Engineer: The starting design is a nanobody against a bacterial toxin of the RelE/ParE family, from a type II toxin-antitoxin system.

Target sequence: MTSYRLRFHKLALAEWHKVDGSLREPLKKKLTERLKNPRIPSAALSGMPDYYKIKLRSAGYRLVYRVDDDVVFVTVITVGKRDKQTVYETAQSRINNNP

Starting nanobody sequence: QVQLVETGGGLVQPGGSLRLSCTASGFTFSDYLMNWVRQAPGKGLEWLSGIEPILDIAYYADSVKGRFTISRDNAKNTLYLQMNSLQPDDTAVYFCAKAYLTKDSAVGSVDGIDYWGQGTQVTVSS

Modelled complex:
Amino acid sequence: MTSYRLRFHKLALAEWHKVDGSLREPLKKKLTERLKNPRIPSAALSGMPDYYKIKLRSAGYRLVYRVDDDVVFVTVITVGKRDKQTVYETAQSRINNNP
Amino acid sequence: QVQLVETGGGLVQPGGSLRLSCTASGFTFSDYLMNWVRQAPGKGLEWLSGIEPILDIAYYADSVKGRFTISRDNAKNTLYLQMNSLQPDDTAVYFCAKAYLTKDSAVGSVDGIDYWGQGTQVTVSS
């Protein structure tokens, strides 16, 4: 199986560095699994083709990533707390500003 | 000021092993994609291996996969390359290089590398 390579939107990398260490570990685990099979239908974002989410239910964190099959990349677009609307609005803004 | 200092090069016989080290200073080592790149005499740069800072996943060029192992020790700000089964065509100057893990700097490419060390010579000869 070809694993996708991980990249970050510049602002998402900054957000990642602010995530508490105890929360980074479960996010890392889920990301590792997603890099092997990133297109999970139940994780797809409505109205945003090629964009998917990872949620940490107990901590209220959400991570949004984009899948680029042609270059075999997964790009993290945003990571933040559970406010679903804020995380998805941030992702949409970053897409619209051509990140 | 960013500094990357490679050590551990030298002369080795075919089939031999070497371990390269790269000591880093002047930046937060654990935040960066770290790479090994080499340049054989009269040749261009060849990316060999990288280890990304988020998941610690290591990647290798096909030319060295199975023979070379990259690792990092964030407590010592040090990057390593264990090289086994060395052959004469591995003769080169080996460089430690840092890059950002952003959409413009991909693992497996020399694009996006923003700083290079001075290099260490590896010579494989009988």

How does it sit on the toxin?

Analyst: None of these binders has been made or assayed, so structures and binding effects alike are predictions. Numbering is sequential along each chain, without an antibody scheme.

In CDR2, Ile54 rests against target Leu6, Phe8 and Trp16, Leu55 against target Leu6, Lys28 and Leu31, and Tyr59 against target Arg5. In CDR3, Leu101 and Lys103 form main-chain hydrogen bonds with target Phe8, while Ala106 meets target Phe73 and Val107 meets target Arg5. Asp31 in CDR1 touches target His17.

Engineer: What happens with I54Q, at the isoleucine lying against target Leu6, Phe8 and Trp16?

Analyst: Predicted binding is far weaker, and no reliable pose emerges. Those three target residues are hydrophobic, so a polar amide probably gives up water there without finding good hydrogen-bond partners.

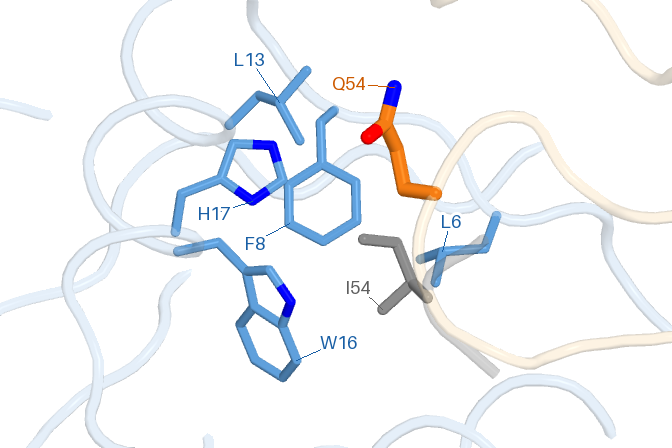
I54Q, with the old side chain in gray, the new one in orange, and target Leu6, Phe8, Leu13, Trp16 and His17 in blue. Here and below, any dashes link polar atoms that lie close in one sampled model; only those that persist from model to model count as bonds in the text.

Engineer: Binder Val107 leans on target Arg5 and hydrogen-bonds to it through its backbone. What does V107D do?

Analyst: Predicted affinity decreases sharply, leaving the nanobody's placement uncertain. An aspartate could in principle pair with arginine, but the valine's nonpolar contact may matter more here.

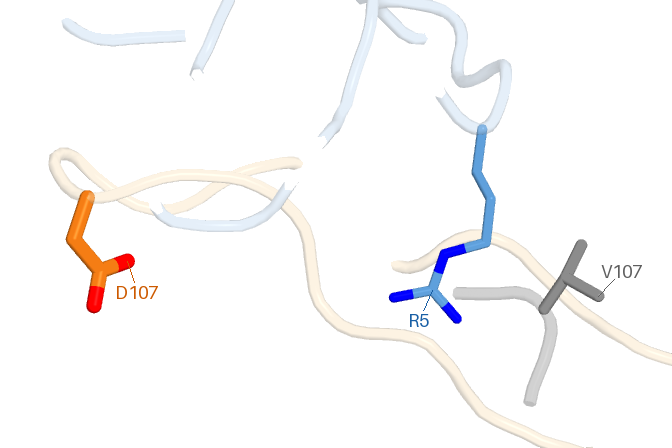
V107D laid onto the earlier design's pose, beside target Arg5.

Engineer: And E52M, where the binder's glutamate only grazes target Leu6?

Analyst: That design is far inferior by the score and has no dependable pose. So faint a contact doesn't explain the loss, though the glutamate might help shape CDR2.

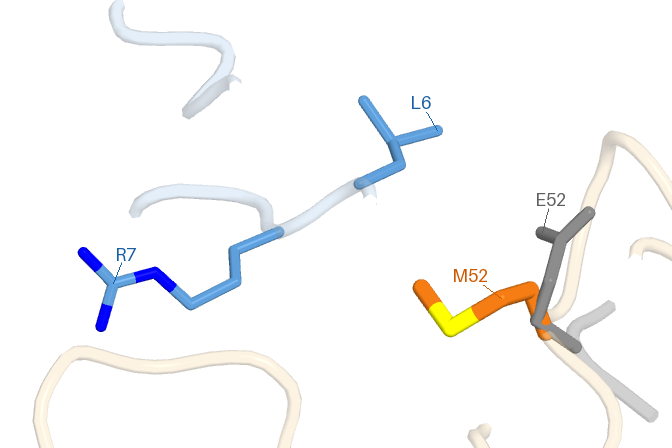
E52M with target Leu6 and Arg7.

Engineer: I54F returns to the isoleucine against target Leu6, Phe8 and Trp16. How does an aromatic ring fare?

Analyst: The predicted effect is strongly negative, and the complex cannot be modelled with confidence. Hydrophobicity alone seems insufficient: the ring may be too large or too flat for the space isoleucine fills.

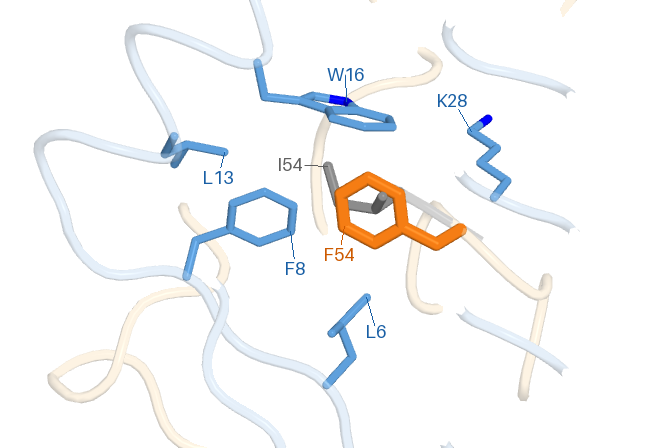
I54F among target Leu6, Phe8, Leu13, Trp16 and Lys28.

Engineer: Tyr100 in CDR3 has no lasting contact with the toxin. What about Y100D?

Analyst: Predicted binding is stronger, and this becomes the working design. Asp100 makes no steady contact either, so the contacts don't account for the gain. An effect on loop shape, or on charge near a basic target surface, is possible.

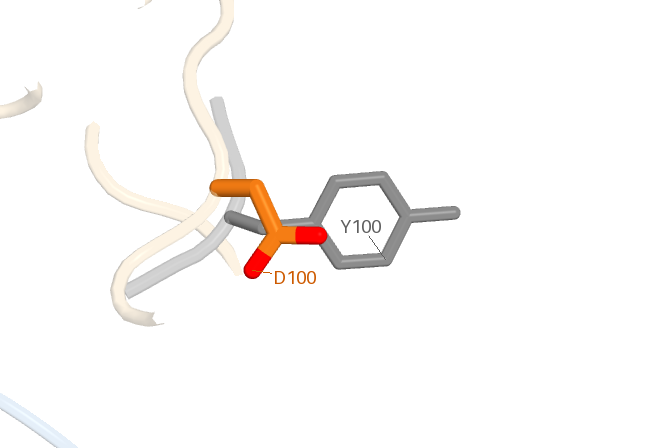
Y100D, with no target residue near enough to be drawn.

Engineer: In that working design, binder Asp31 just brushes target His17. What does D31N change?

Analyst: Predicted affinity is about the same, so the mutation is not kept. Asn31 sits against the histidine, which suggests that a neutral side chain of similar shape can stand in for the acid.

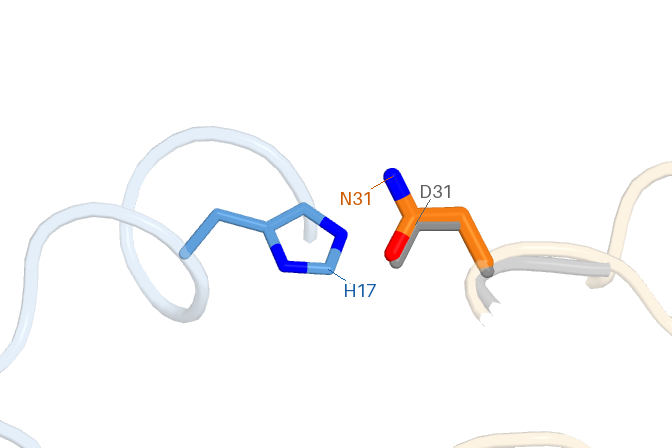
D31N next to target His17.

Engineer: D104R reverses the charge of a CDR3 residue that only skims target Phe73. How does it come out?

Analyst: The predicted effect is positive, and D104R joins Y100D in the working design. The new arginine lies close to target Arg66, where like charges would ordinarily repel, so the modelled contacts leave this improvement unexplained.

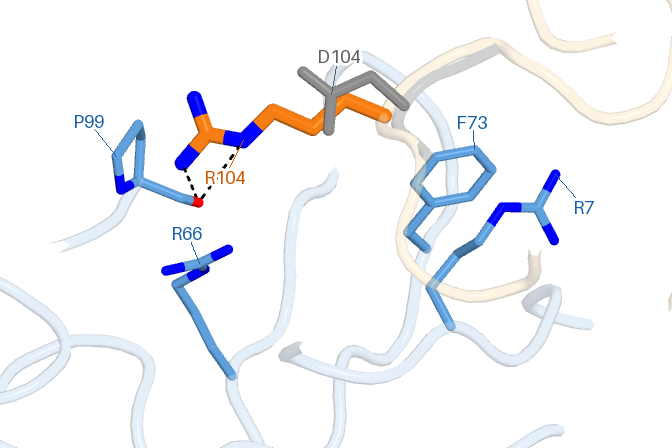
D104R with target Arg7, Arg66, Phe73 and Pro99.

Engineer: Binder Tyr59 lies against target Arg5. What follows from Y59V?

Analyst: Predicted binding is essentially unchanged, and the tyrosine stays. Valine still reaches target Arg5, so this contact apparently needs neither the ring nor its hydroxyl.

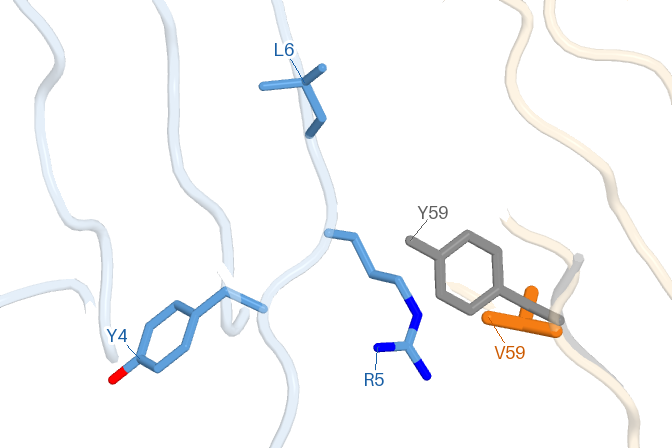
Y59V alongside target Tyr4, Arg5 and Leu6.

Engineer: What about I54S, putting a serine where the isoleucine meets target Leu6, Phe8 and Trp16?

Analyst: There is a large decrease in predicted affinity, with no trustworthy pose. Small, polar serine probably leaves the patch poorly covered. Together with glutamine and phenylalanine, it points to a need for both nonpolar character and a particular shape.

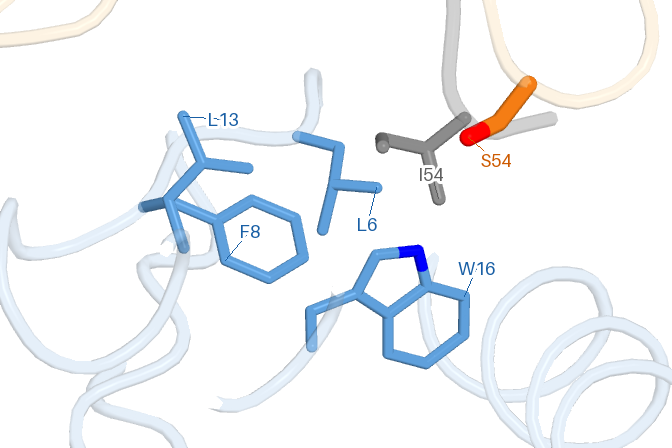
I54S laid onto the earlier design's pose, with target Leu6, Phe8, Leu13 and Trp16.

Engineer: Next door, binder Pro53 makes no consistent target contact. How does P53Q compare?

Analyst: It is inferior to the working design by the score. Gln53 grazes target Leu13, which binder Asp31 and Ile54 now also touch, and Asp31 gains a hydrogen bond to target His17. However, Ile54 leaves target Leu6, and target Phe8 loses both its main-chain bond to binder Leu101 and its contact with binder Thr102. Proline's rigidity may hold CDR2 in a shape that lets both loops seat together.

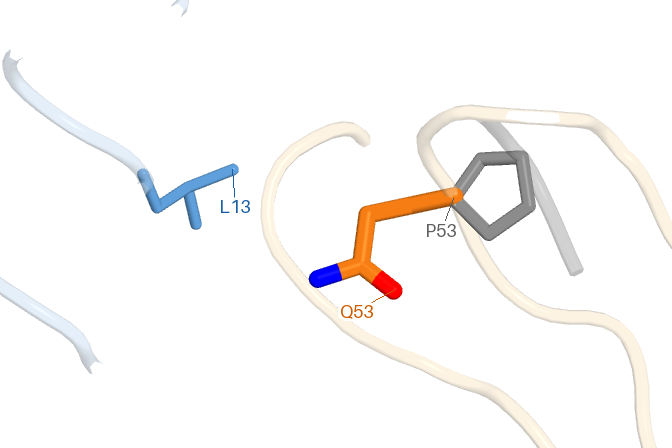
P53Q near target Leu13.

Engineer: Binder Thr102 nestles against target Phe8, Lys10 and Leu13. What does T102R do?

Analyst: Predicted binding is much weaker, and the model settles on no clear arrangement. Arginine is likely too long for this spot, and it would bring a positive charge close to target Lys10.

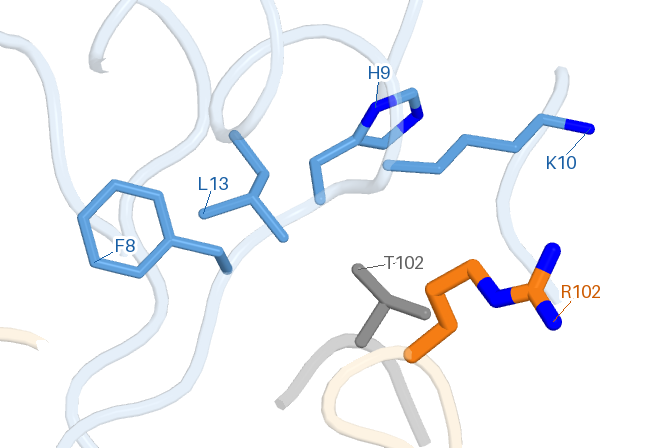
T102R with target Phe8, His9, Lys10 and Leu13.

Engineer: And I57P, at a CDR2 isoleucine in only light contact with target Leu35?

Analyst: The predicted effect is large and negative, with the pose left in doubt. That light contact hardly explains it. Proline removes a backbone NH and restricts the chain's angles, so it may distort the loop.

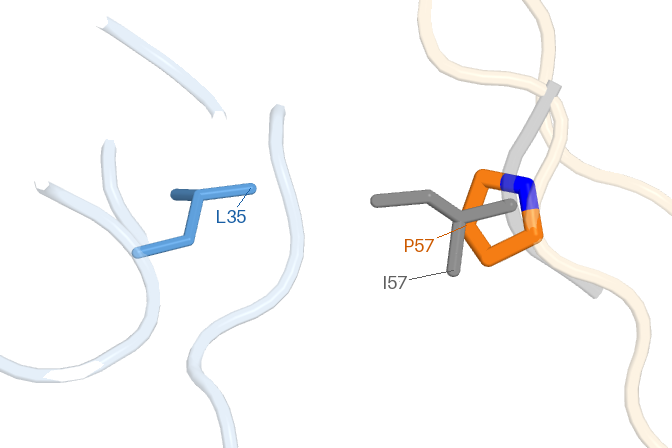
I57P beside target Leu35.

Engineer: Binder Leu55 now touches target Leu6, Lys28, Leu31 and Leu35. How does L55E fare?

Analyst: Predicted affinity decreases steeply, and no convincing pose remains. Although target Lys28 offers an opposite charge, the other neighbours are leucines, and burying a carboxylate among them probably costs more than any pairing returns.

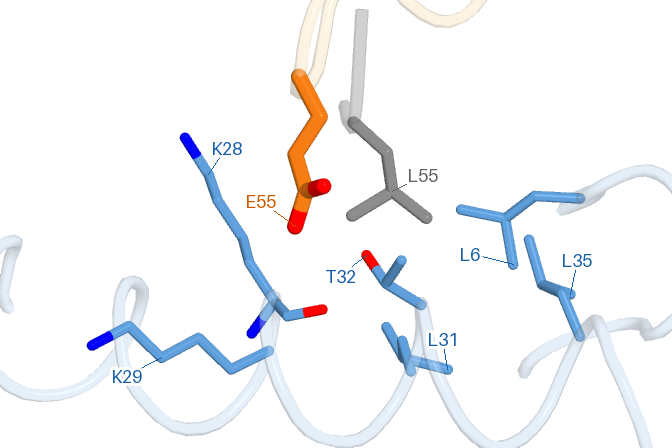
L55E laid onto the earlier design's pose, with target Leu6, Lys28, Leu31 and Leu35 among its neighbours.

Engineer: What happens with D31T, where the binder's aspartate rests on target His17?

Analyst: Binding is predicted to be weaker. Thr31 keeps no steady contact with the toxin. Threonine branches close to the backbone and may lack the reach toward the histidine that aspartate and asparagine share.

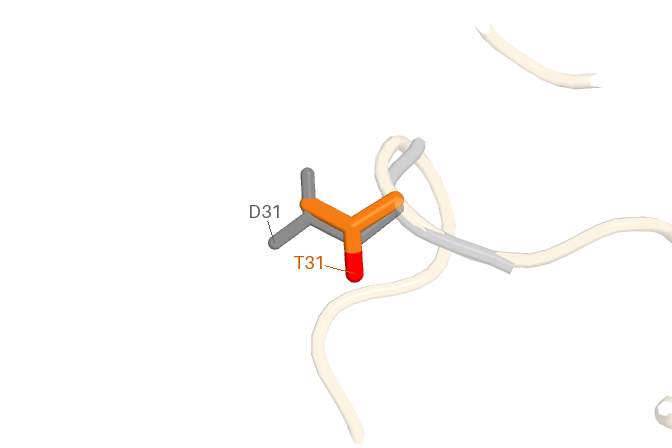
D31T, with the old binder laid onto the new pose and no target residue close enough to be drawn.

Engineer: E52L puts a leucine in place of the binder glutamate that brushes target Leu6. What is the result?

Analyst: By the score it is far inferior, and its placement is unreliable. Methionine and leucine both do poorly despite the nearby target leucine, so the glutamate's polarity or charge may serve a role that the interface contacts don't reveal.

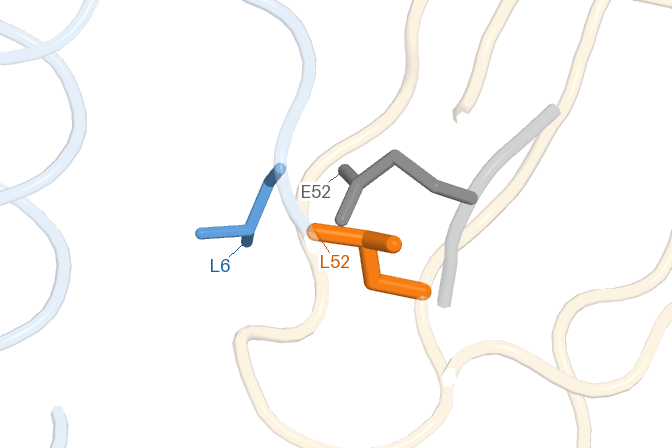
E52L next to target Leu6.

Engineer: In the working design, binder Lys103 hydrogen-bonds through its backbone to target Arg7. What does K103E do?

Analyst: Predicted affinity increases, and the mutation is carried forward with Y100D and D104R. Glu103 forms a salt bridge with target Arg66, lies against target Arg7 and Thr75, and pairs backbone to backbone with target Phe8.

Nearby, binder Leu101 gains contact with target Leu6, and binder Ala106 with target Arg7 and Phe73, while binder Thr102 lets go of target Phe8 and Leu13. Binder Arg104 also no longer sits close to target Arg66. An acid probably suits this arginine-rich stretch better than lysine does, helping CDR3 settle along the strand.

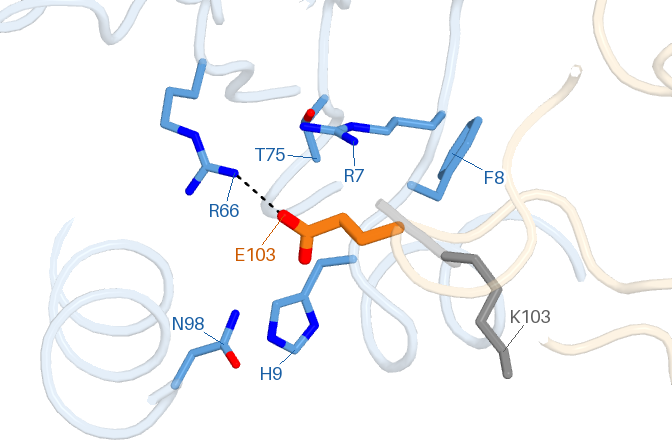
K103E with target Arg7, Phe8, His9, Arg66, Thr75 and Asn98.

Engineer: On this background, binder Asp31 still touches target His17. How does D31N compare here?

Analyst: The predicted effect is neutral, and aspartate stays. Asparagine keeps the histidine contact, again suggesting that shape counts for more than charge at this position.

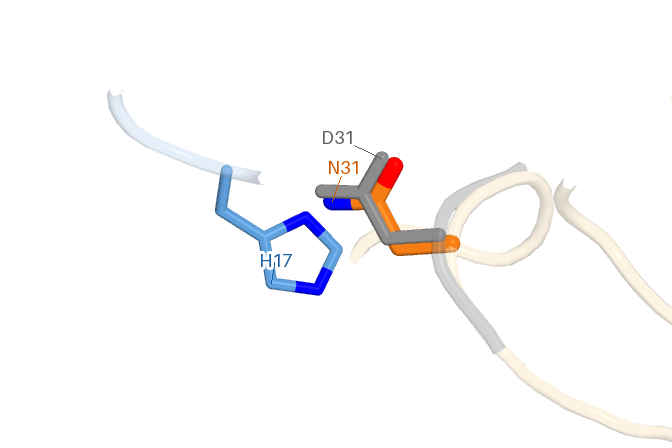
D31N beside target His17.

Engineer: Binder Leu101 lies across target Leu6, Arg7 and Phe8, with a main-chain hydrogen bond to that phenylalanine. What about L101H?

Analyst: Predicted binding is far weaker. His101 has only a backbone hydrogen bond to target Arg7 in place of those contacts. Binder Glu103 also loses target Thr75, and binder Ala106 loses target Arg7. The more polar ring probably fits poorly where leucine sits and shifts the loop along the strand.

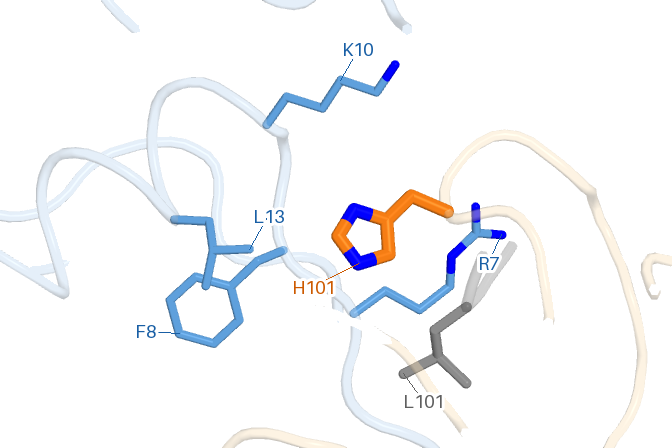
L101H, with the old binder laid onto the new pose, near target Arg7, Phe8, Lys10 and Leu13.

Engineer: Which design ranks highest overall?

Analyst: The one carrying Y100D, K103E and D104R. Its predicted binding is far stronger than the starting design's, with moderate confidence in the modelled interface. In this model, binder Asp100 also touches target Leu13.

Final sequence: QVQLVETGGGLVQPGGSLRLSCTASGFTFSDYLMNWVRQAPGKGLEWLSGIEPILDIAYYADSVKGRFTISRDNAKNTLYLQMNSLQPDDTAVYFCAKADLTERSAVGSVDGIDYWGQGTQVTVSS

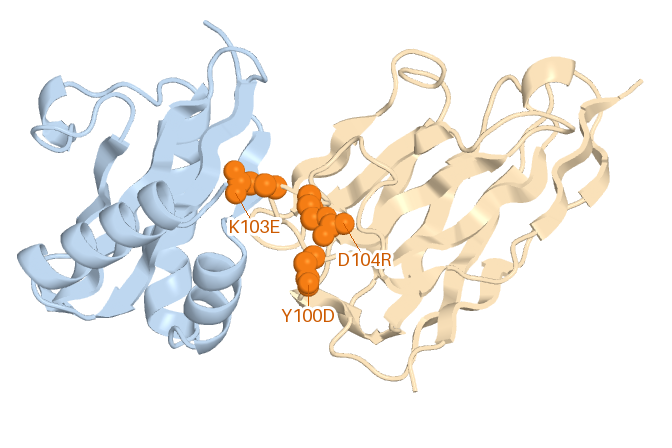
The whole final complex, with the target in pale blue, the binder in pale orange and side chains that differ from the start as orange spheres.

Engineer: What does this target want from a binder?

Analyst: The predictions favor aliphatic side chains on the hydrophobic surface around target Leu6 and Phe8, supplied by binder Ile54, Leu55 and Leu101. They also favor CDR3 backbone pairing with target Phe8, and an acid at binder position 103 to meet target Arg66. Binder Asp100 and Arg104 are preferred too, for less clear reasons. There is some latitude at binder position 31, for aspartate or asparagine, and at 59, for tyrosine or valine.

They argue against polar or charged replacements at binder positions 54, 55, 101 and 107, an aromatic ring at 54, arginine at 102 and threonine at 31. They also favor keeping Glu52 and Pro53 and avoiding proline at 57, even though these CDR2 positions make little or no contact with the toxin.